The target is a glycoside hydrolase family protein from Gammaproteobacteria.

Target sequence: MQITETFKNKIKSNEGSKEYQIHLGYFRNKRYHLYRCSQGFRTIGFGHNAESEIQKDPKAYINGVTEQEAEQLLEMDIQKAVTQANYYFNIKDHNLAIQELVVELIFQLGIGTALKFKRFKAHLDAKRYKEAADELIASNWYKQTPSRVQKHVDVLRSQQ

Starting minibinder sequence: MTEHEKIAILADIVPFSILEVQDIIMYLEKQKGGKETKEYKIAKRTLKKLEKKLRKLGKILNQ

Modelled complex:
């Protein structure tokens, strides 16, 4: 799967926009600074979970990151999600819309949580996309962030 | 030290206080009866003040 600027911009709009971070003061003096996401994880840039880095080095990101560094973190995180999507979900068996959906799901949840959706994965592997959408609707993830997950449901339901 | 540099230092310090107060809030939310404590009410009020301060400092620095 090729990572396009359109796909990256879609992820950026969903992951604590620059405008939102400017408003809250977490983007200031041309740098992104650490904040806690809604799940309580220390986060920087475009949704980069910094908890493991801070656990190893308490001073990680203390001075924030530049726009270029935030872009580099985003690229690395997306590449990791693509690798995991290929390995665990065989995304090359699907069209681009489904490949992007799986990559976003892994990016948003992390691979460990994504793999707990066993019925979703079984339906996806069998290309039963409407049934896969029903599994997302039934999930706790849908209950907690319905607008975010509805986008995935709509993509799955639009497949023929 | 310039005024801009002083403001930048303050803006970098405030988020550490926010993180610590958020840790206290998250801890109390996991405890039975924690949301009803005096410490929780103080922490929530303190968080709002720190967030307001950070917004103000950020606005100055982004001009």
């Amino acid at each position: 799967m090729q990572i396009t600027e359109t796909f990256k911009n879609k992820i950026k709009s969903n992951e604590g926009s620059k405008e939102y971070q400017i408003h809250l003061g977490y983007f200031r003096n041309k740098r992104y600074h650490l904040y806690r996401c809604s799940q309580g994880f220390r986060t920087i840039g475009f949704g980069h979970n910094a908890e493991s880095e801070i656990q190893k080095d308490p001073k990680a990101y203390i001075n924030g990151v530049t726009e270029q560094e935030a872009e580099q973190l985003l690229e690395m995180d997306i590449q990791k999600a693509v690798t995991q999507a290929n390995y665990y979900f065989n995304i090359k068996d699907h069209n681009l819309a489904i490949q992007e959906l799986v990559v976003e799901l892994i990016f948003q949840l992390g691979i460990g949580t994504a793999l707990k959706f066993k019925r979703f994965k079984a339906h996806l592997d069998a290309k039963r996309y409407k049934e896969a959408a029903d599994e997302l609707i039934a999930s706790n993830w849908y209950k907690q962030t319905p607008s975010r997950v509805q986008k995935h449901v709509d993509v799955l339901r639009s497949q023929q | 030290m310039t005024e801009h540099e002083k403001i930048a230092i303050l803006a970098d310090i405030v988020p550490f206080s926010i993180l610590e107060v958020q840790d206290i809030i998250m801890y109390l939310e996991k405890q039975k009866g924690g949301k009803e404590t005096k410490e929780y009410k103080i922490a929530k009020r303190t968080l709002k003040k720190l967030e307001k301060k950070l917004r103000k400092l950020g606005k100055i620095l982004n001009q």

The structures and binding effects described here, however plausible, are computed predictions rather than measurements.

Should a binder mutant with Leu19 to Ala and Gln22 to Leu go forward? Both original residues lie on the first helix against the target's Arg36, and Leu19 also reaches its Arg42. No: predicted binding is far worse, with no reliable placement on the target. Shortening the leucine may remove useful packing, and a polar side chain may suit position 22 better. The starting design remains the template, the design on which new mutations are made.

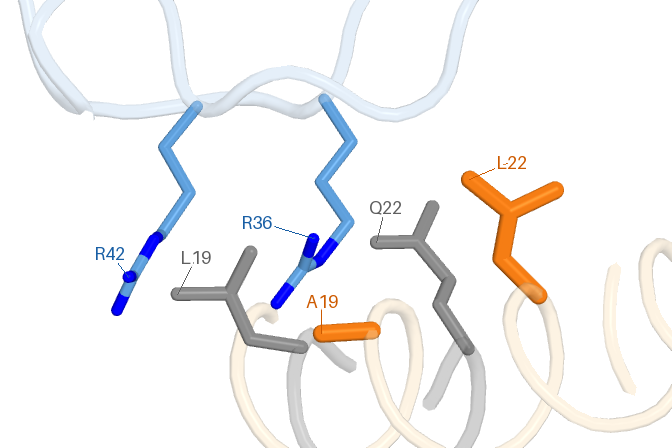
Leu19 to Ala and Gln22 to Leu near target Arg36 and Arg42, with old side chains gray, new ones orange and target residues blue. Only one of the repeated predictions is pictured each time, with dashes for its possible hydrogen bonds; the description keeps to bonds found in a majority of the models.

Which way does predicted binding move with Asp12 to Tyr and Arg55 to Lys? Asp12 forms a salt bridge with target Arg28, while Arg55, on the second helix, rests against target His23 and Leu24. It moves up, and this mutant becomes the template. Lys55 keeps the same partners, Tyr12 grazes target Ile62, and the binder's Pro15 replaces Ala11 in packing against Arg28. These contacts do not readily explain a gain that comes despite losing a salt bridge.

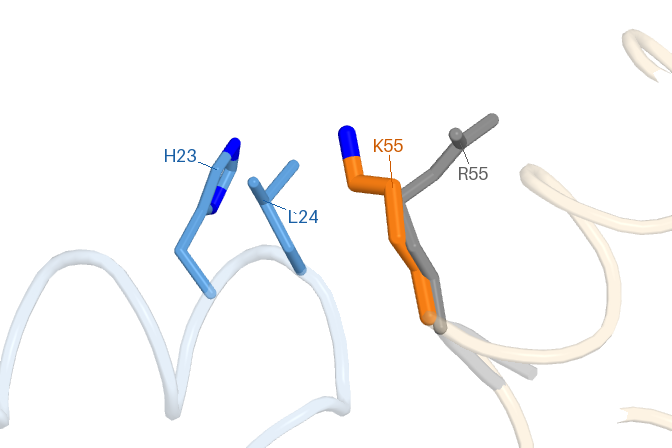
Arg55 to Lys beside target His23 and Leu24.

Is a mutant with Gln22 to Lys and Leu54 to Trp predicted to be stronger, weaker or unchanged? Gln22 touches target Arg36, and Leu54 lies against the target's loop at Gly25 and Tyr26. Much weaker, with no convincing bound structure. Lysine may be repelled by the arginine, or tryptophan may be too large to fit against the loop.

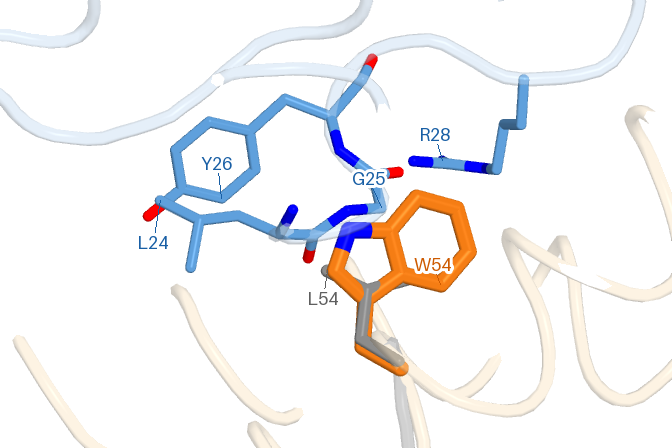
Leu54 to Trp, overlaid on the template's pose, near target Gly25 and Tyr26.

Do Lys55 to Phe and Leu61 to Phe reduce predicted affinity? In the template, Lys55 meets target His23 and Leu24, and Leu61 meets target Arg28 and Asn29. Yes, sharply, and the binder no longer settles into a clear position. Rigid rings may crowd this face of the second helix, though either mutation could be responsible.

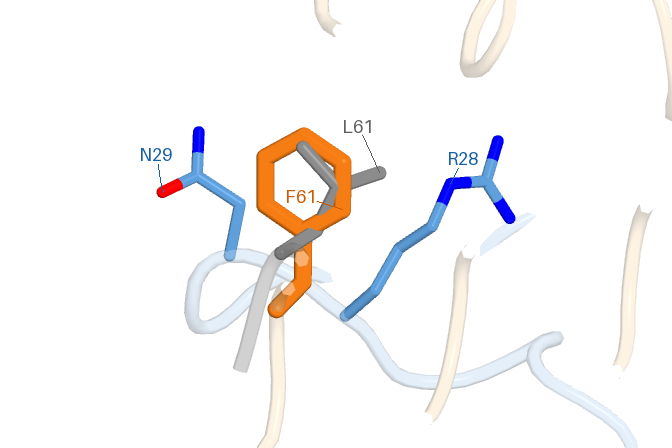
Leu61 to Phe beside target Arg28 and Asn29.

Is modelled binding better or worse after Gln22 to Ser and Leu54 to Tyr? Gln22 normally leans on target Arg36, and Leu54 on target Gly25 and Tyr26. Far worse, and no dependable complex emerges. Serine could be too short to preserve the glutamine's contact, while tyrosine could demand more room than the loop allows.

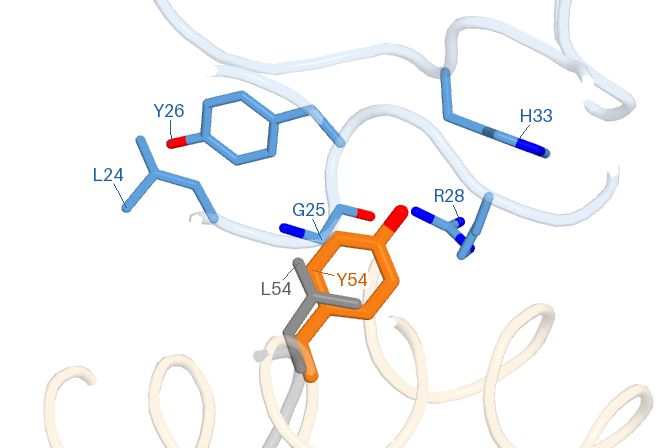
Leu54 to Tyr, overlaid on the template's pose, near target Gly25, Tyr26 and His33.

Does predicted binding go down when those same contacts are changed by Gln22 to Leu and Leu54 to Tyr? Yes, a long way, again without a reliable placement. Leucine is closer than serine to glutamine's size, so the trouble may be the missing amide, the added ring at 54, or both.

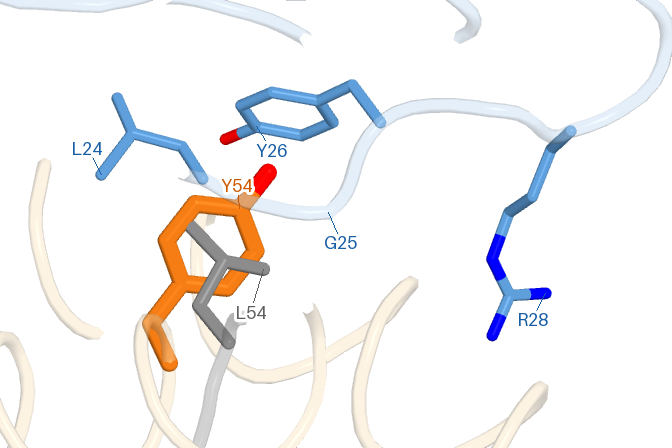
Leu54 to Tyr with target Leu24, Gly25, Tyr26 and Arg28.

Are Leu19 to Lys and Lys55 to Glu worth carrying forward? In this template Leu19 only brushes target Arg36 and Arg42, while Lys55 lies against target His23 and Leu24. No: they are predicted to undermine binding severely, leaving the bound arrangement uncertain. A positive charge at 19, next to two arginines, is a plausible cause.

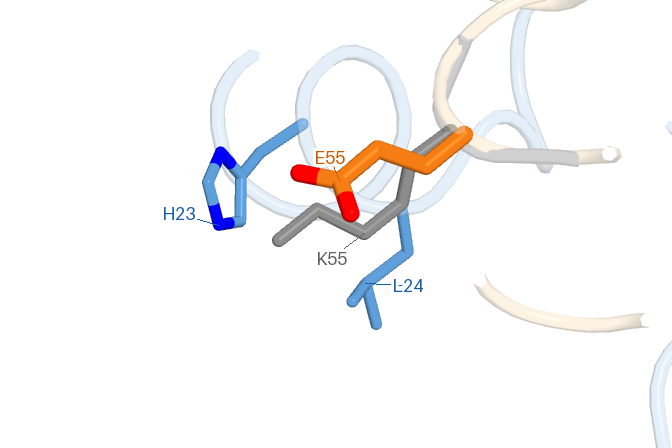
Lys55 to Glu, overlaid on the template's pose, beside target His23 and Leu24.

In which direction do Pro15 to Asn and Glu20 to Asp shift predicted binding? Pro15 touches target Arg28, whereas Glu20 has no lasting contact with the target. Strongly upward, and this mutant becomes the template. Asn15 nestles against target Tyr26 and Arg28, hydrogen bonding to Arg28 and to the backbone of target Leu34. Elsewhere, binder His4 gains a hydrogen bond to target Asn29, Ala11 regains its packing with Arg28, and Leu19 meets target Tyr35.

Asp20 still has no steady partner, so Asn15 is the likelier contributor, although neither mutation is tested alone. Its amide can both donate and accept hydrogen bonds, and removing proline may also relax the helix.

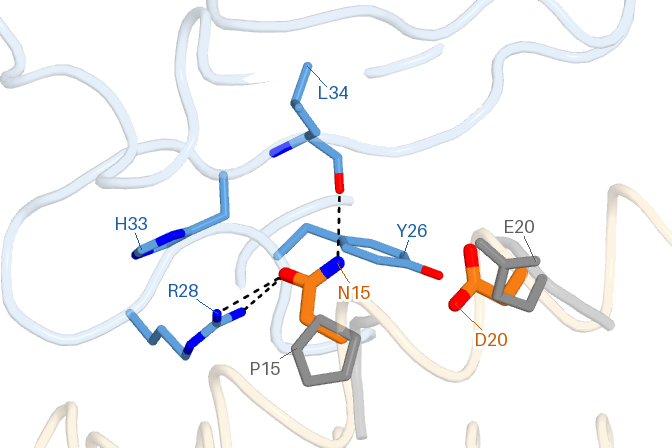
Pro15 to Asn and Glu20 to Asp, with target Tyr26, Arg28, His33 and Leu34.

Where does a mutant with Gln22 to Asn and Asn62 to Arg belong: stronger, weaker or unchanged? Gln22 contacts target Arg36, while Asn62 touches target Arg28 and hydrogen bonds to the backbone of Phe27 and Asn29 on either side. It is predicted to be far weaker, with no trustworthy bound structure. A long, positive arginine probably cannot reproduce those close backbone bonds, and shortening residue 22 may add to the cost.

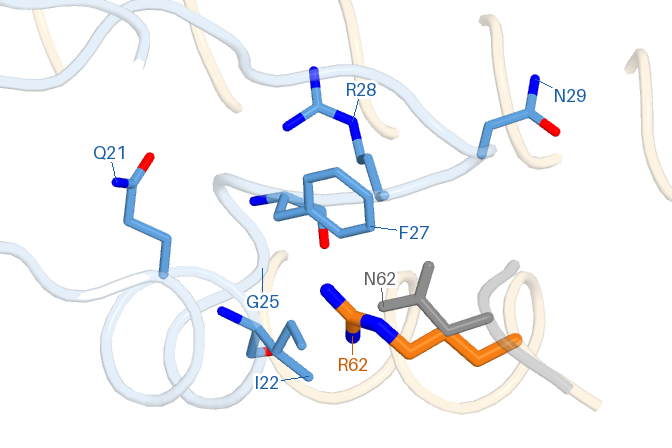
Asn62 to Arg, overlaid on the template's pose, near target Phe27, Arg28 and Asn29.

Do Gln22 to Asp and Leu54 to Tyr lower the expected affinity? They replace the glutamine beside target Arg36 and the leucine against target Gly25 and Tyr26. Yes, greatly, and the binder's position is unresolved. Aspartate could in principle pair with the arginine, but any such benefit seems outweighed by its shorter reach or the tyrosine's bulk.

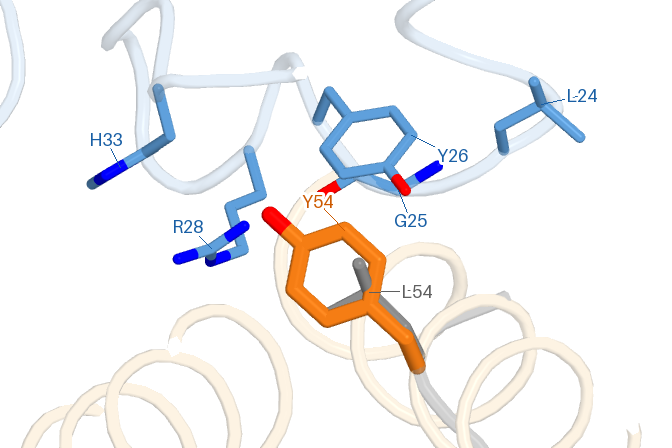
Leu54 to Tyr, superimposed on the template's pose, near target Leu24, Gly25 and Tyr26.

Do Phe16 to Met and Asn62 to Tyr leave the binder better or worse off? Phe16 sits against target Leu34 and Ile62, and Asn62 holds the target backbone at Phe27 and Asn29. Worse, according to the prediction. Met16 has no steady contact, and Tyr62 rests on target Ile22 and Phe27 without the backbone bonds. The new packing apparently fails to repay the hydrophobic contact and hydrogen bonds given up.

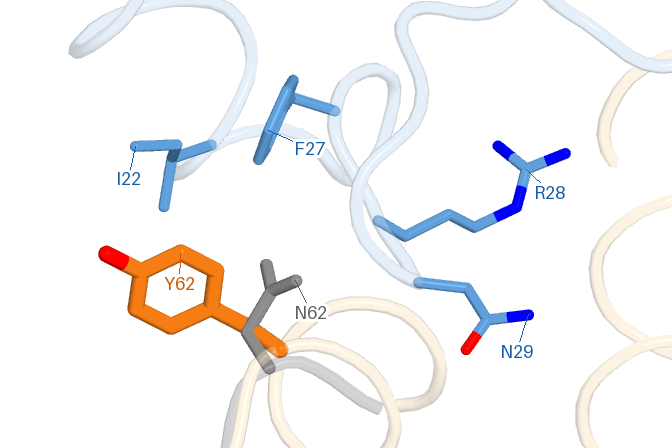
Asn62 to Tyr with target Ile22, Phe27, Arg28 and Asn29.

Does modelled binding fall after Asn15 to Gln and Leu61 to Tyr? Asn15 engages target Tyr26, Arg28 and Leu34, and Leu61 also touches Arg28. Yes, steeply. Gln15 keeps the hydrogen bonds but shifts its packing from Arg28 to target His33, while Tyr61 adds a hydrogen bond to target Asn29. Meanwhile, binder His4 and Asn62 lose their bonds to Asn29, and Asn62 no longer rests on Arg28. The larger side chains may be making their contacts at the expense of the surrounding network.

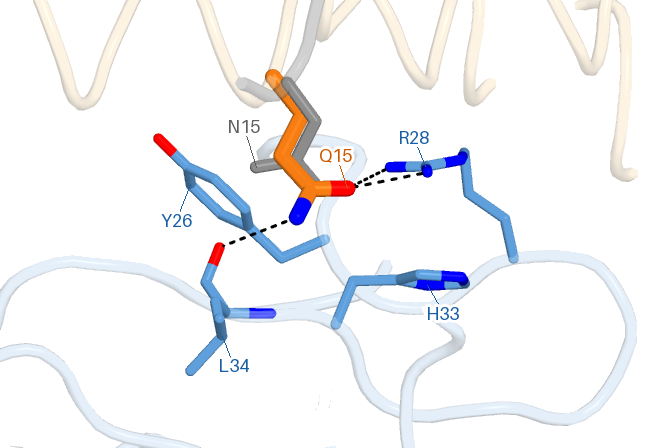
Asn15 to Gln among target Tyr26, Arg28, His33 and Leu34.

Should Tyr12 to Ile and Lys55 to Ala join the template? Tyr12 now leans on target Ile62, and Lys55 on target His23 and Leu24. They look optional: predicted binding is about the same, so the template stays. Ile12 skims target Arg28, His33, Ile62 and Asn63, and Ala55 keeps only Leu24. Neither the ring at 12 nor the long side chain at 55 appears essential.

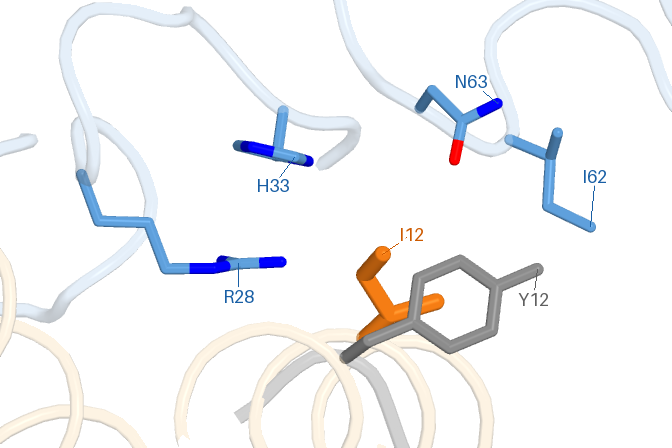
Tyr12 to Ile near target Arg28, His33, Ile62 and Asn63.

Which way do Leu54 to Tyr and Asn62 to Gly push predicted binding? Both original residues contact one target loop, Leu54 at Gly25 and Tyr26, and Asn62 from Phe27 to Asn29. Far downward, with no well-defined complex. Glycine has no side chain to bond with the loop and tends to loosen helices, which may compound a poor fit by tyrosine.

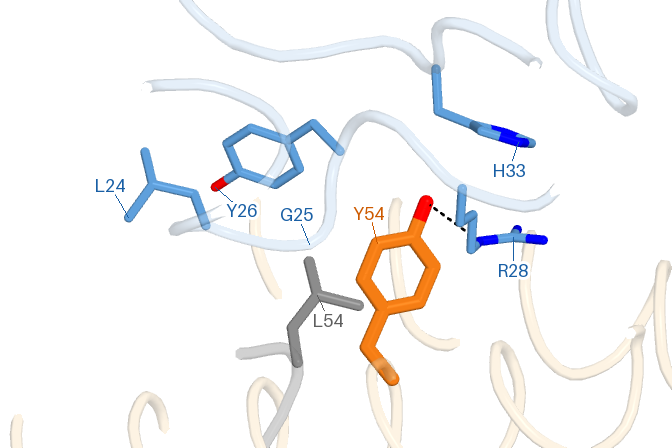
Leu54 to Tyr beside target Gly25, Tyr26, Arg28 and His33.

Do Tyr12 to Phe and Phe16 to Tyr make for a stronger, weaker or unchanged binder? Both original rings touch target Ile62, and Phe16 also touches target Leu34. The prediction is essentially unchanged, and the template is kept. Phe12 holds on to Ile62, while Tyr16 makes glancing contact with target Leu34, Ala60, Tyr61 and Ile62. Moving a hydroxyl from one ring to the other seems to matter little.

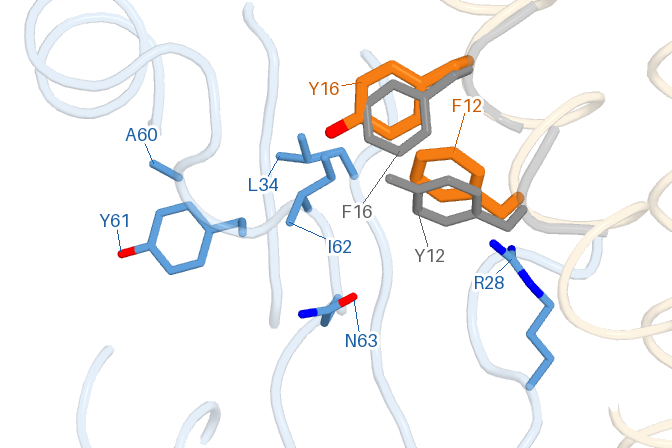
Tyr12 to Phe and Phe16 to Tyr near target Leu34, Ala60, Tyr61 and Ile62.

Do Ala11 to Lys and Leu61 to Arg reduce computed affinity? The two nonpolar residues meet target Arg28 from different helices. Yes, drastically, and no reliable bound arrangement is found. Both mutations bring a long, positive side chain toward an arginine, so repulsion and crowding are reasonable suspects.

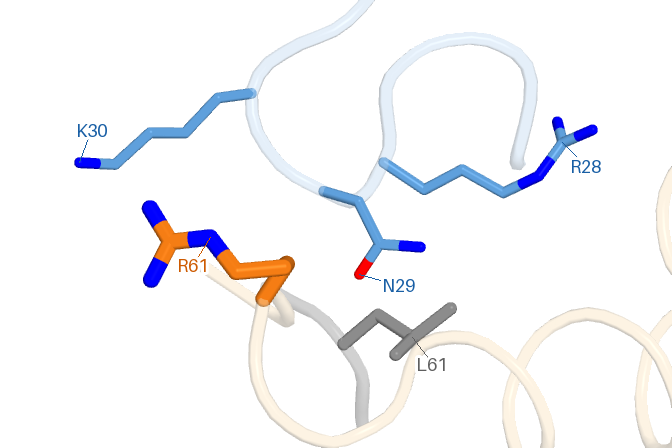
Leu61 to Arg beside target Arg28, Asn29 and Lys30.

Is predicted binding better or worse with Tyr12 to Phe and Leu61 to Ile? Tyr12 contacts target Ile62, and Leu61 contacts target Arg28. Neither: it is about equal, and the template stands. Phe12 now meets target His33, Ile61 touches target Arg28 and Asn29, and binder His4 loses its hydrogen bond to Asn29. An aliphatic side chain of the same size seems sufficient at 61, and the His4 bond looks dispensable.

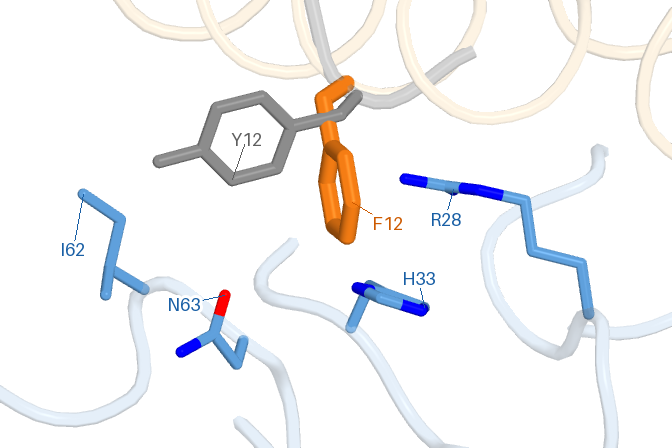
Tyr12 to Phe with target Arg28, His33, Ile62 and Asn63.

Does expected binding drop with Leu54 to Phe and Leu61 to Asp? The first leucine lies against target Gly25 and Tyr26, the second against target Arg28. Yes, heavily, and the binder cannot be placed with confidence. Even without a hydroxyl, a ring at 54 may fit badly, and aspartate's charge may be no substitute for nonpolar packing along the arginine.

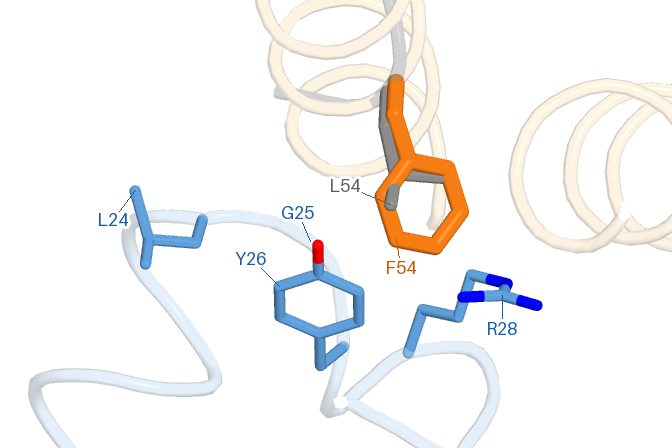
Leu54 to Phe, overlaid on the template's pose, near target Gly25 and Tyr26.

Do Tyr12 to Gln and Lys55 to Glu deserve a place in the design? Tyr12 rests on target Ile62, and Lys55 on target His23 and Leu24. They are optional: predicted binding stays about level, and the template is retained. Gln12 hydrogen bonds to the backbone of Ile62, Glu55 keeps the lysine's partners, and binder His4 adds packing against target Asn29. Since the charge reversal is tolerated here, Leu19 to Lys becomes the likelier culprit in the earlier mutant containing Glu55, though that one had a different template.

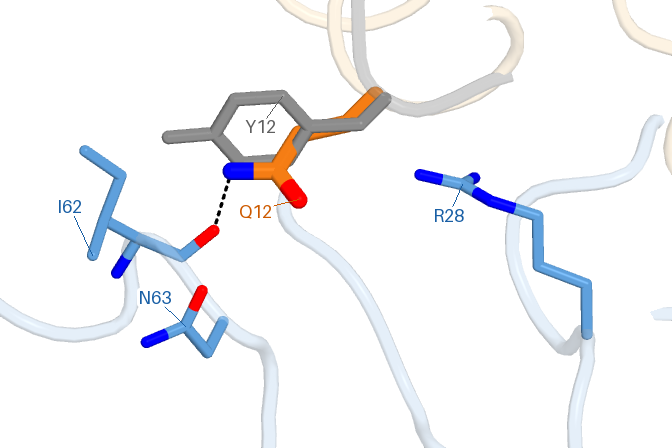
Tyr12 to Gln near target Arg28, Ile62 and Asn63.

The best design overall carries Asp12 to Tyr, Pro15 to Asn, Glu20 to Asp and Arg55 to Lys. It is predicted to bind far better than the starting design, and its interface is modelled with confidence.

Final sequence: MTEHEKIAILAYIVNFSILDVQDIIMYLEKQKGGKETKEYKIAKRTLKKLEKKLKKLGKILNQ

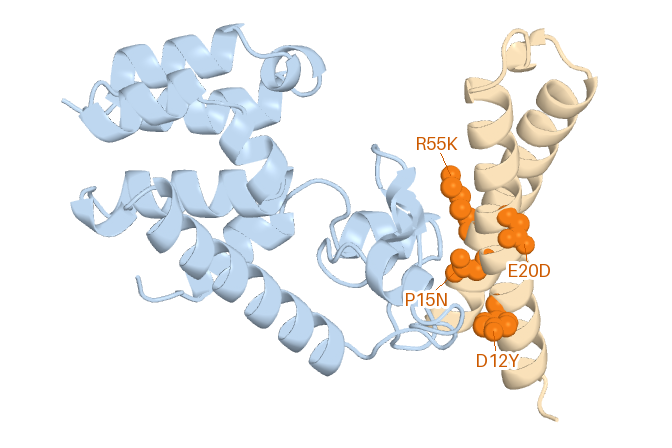
The final complex, with the target pale blue, the binder pale orange and side chains that differ from the start as orange spheres.

The predictions favor a binder that meets the target's loop from Gly25 to Asn29 with compact side chains. Asparagines at binder positions 15 and 62 supply hydrogen bonds to the target backbone, while Ala11, Leu54 and a leucine or isoleucine at 61 provide nonpolar packing. On the first helix, an aromatic ring at 16 suits target Leu34 and Ile62. Binder Leu19, Gln22, Asp23 and Met26 gather around target Arg36, with Asp23 forming a salt bridge, although positions 23 and 26 are never varied. Binder positions 12 and 55 are more forgiving: Tyr, Phe, Ile or Gln serves at 12, and Lys, Ala or Glu at 55.

The predictions disfavor new positive charges beside the target's arginines, aromatic rings at binder positions 54 and 61, and replacing Leu19, Gln22 or Asn62. Lengthening Asn15 is also suspect. Because the mutations all come in pairs, these are inferences, especially for Gln22, which always changes alongside another apparently sensitive residue. The favored pattern is short amides for the target's exposed backbone and modest hydrophobic side chains against its loop.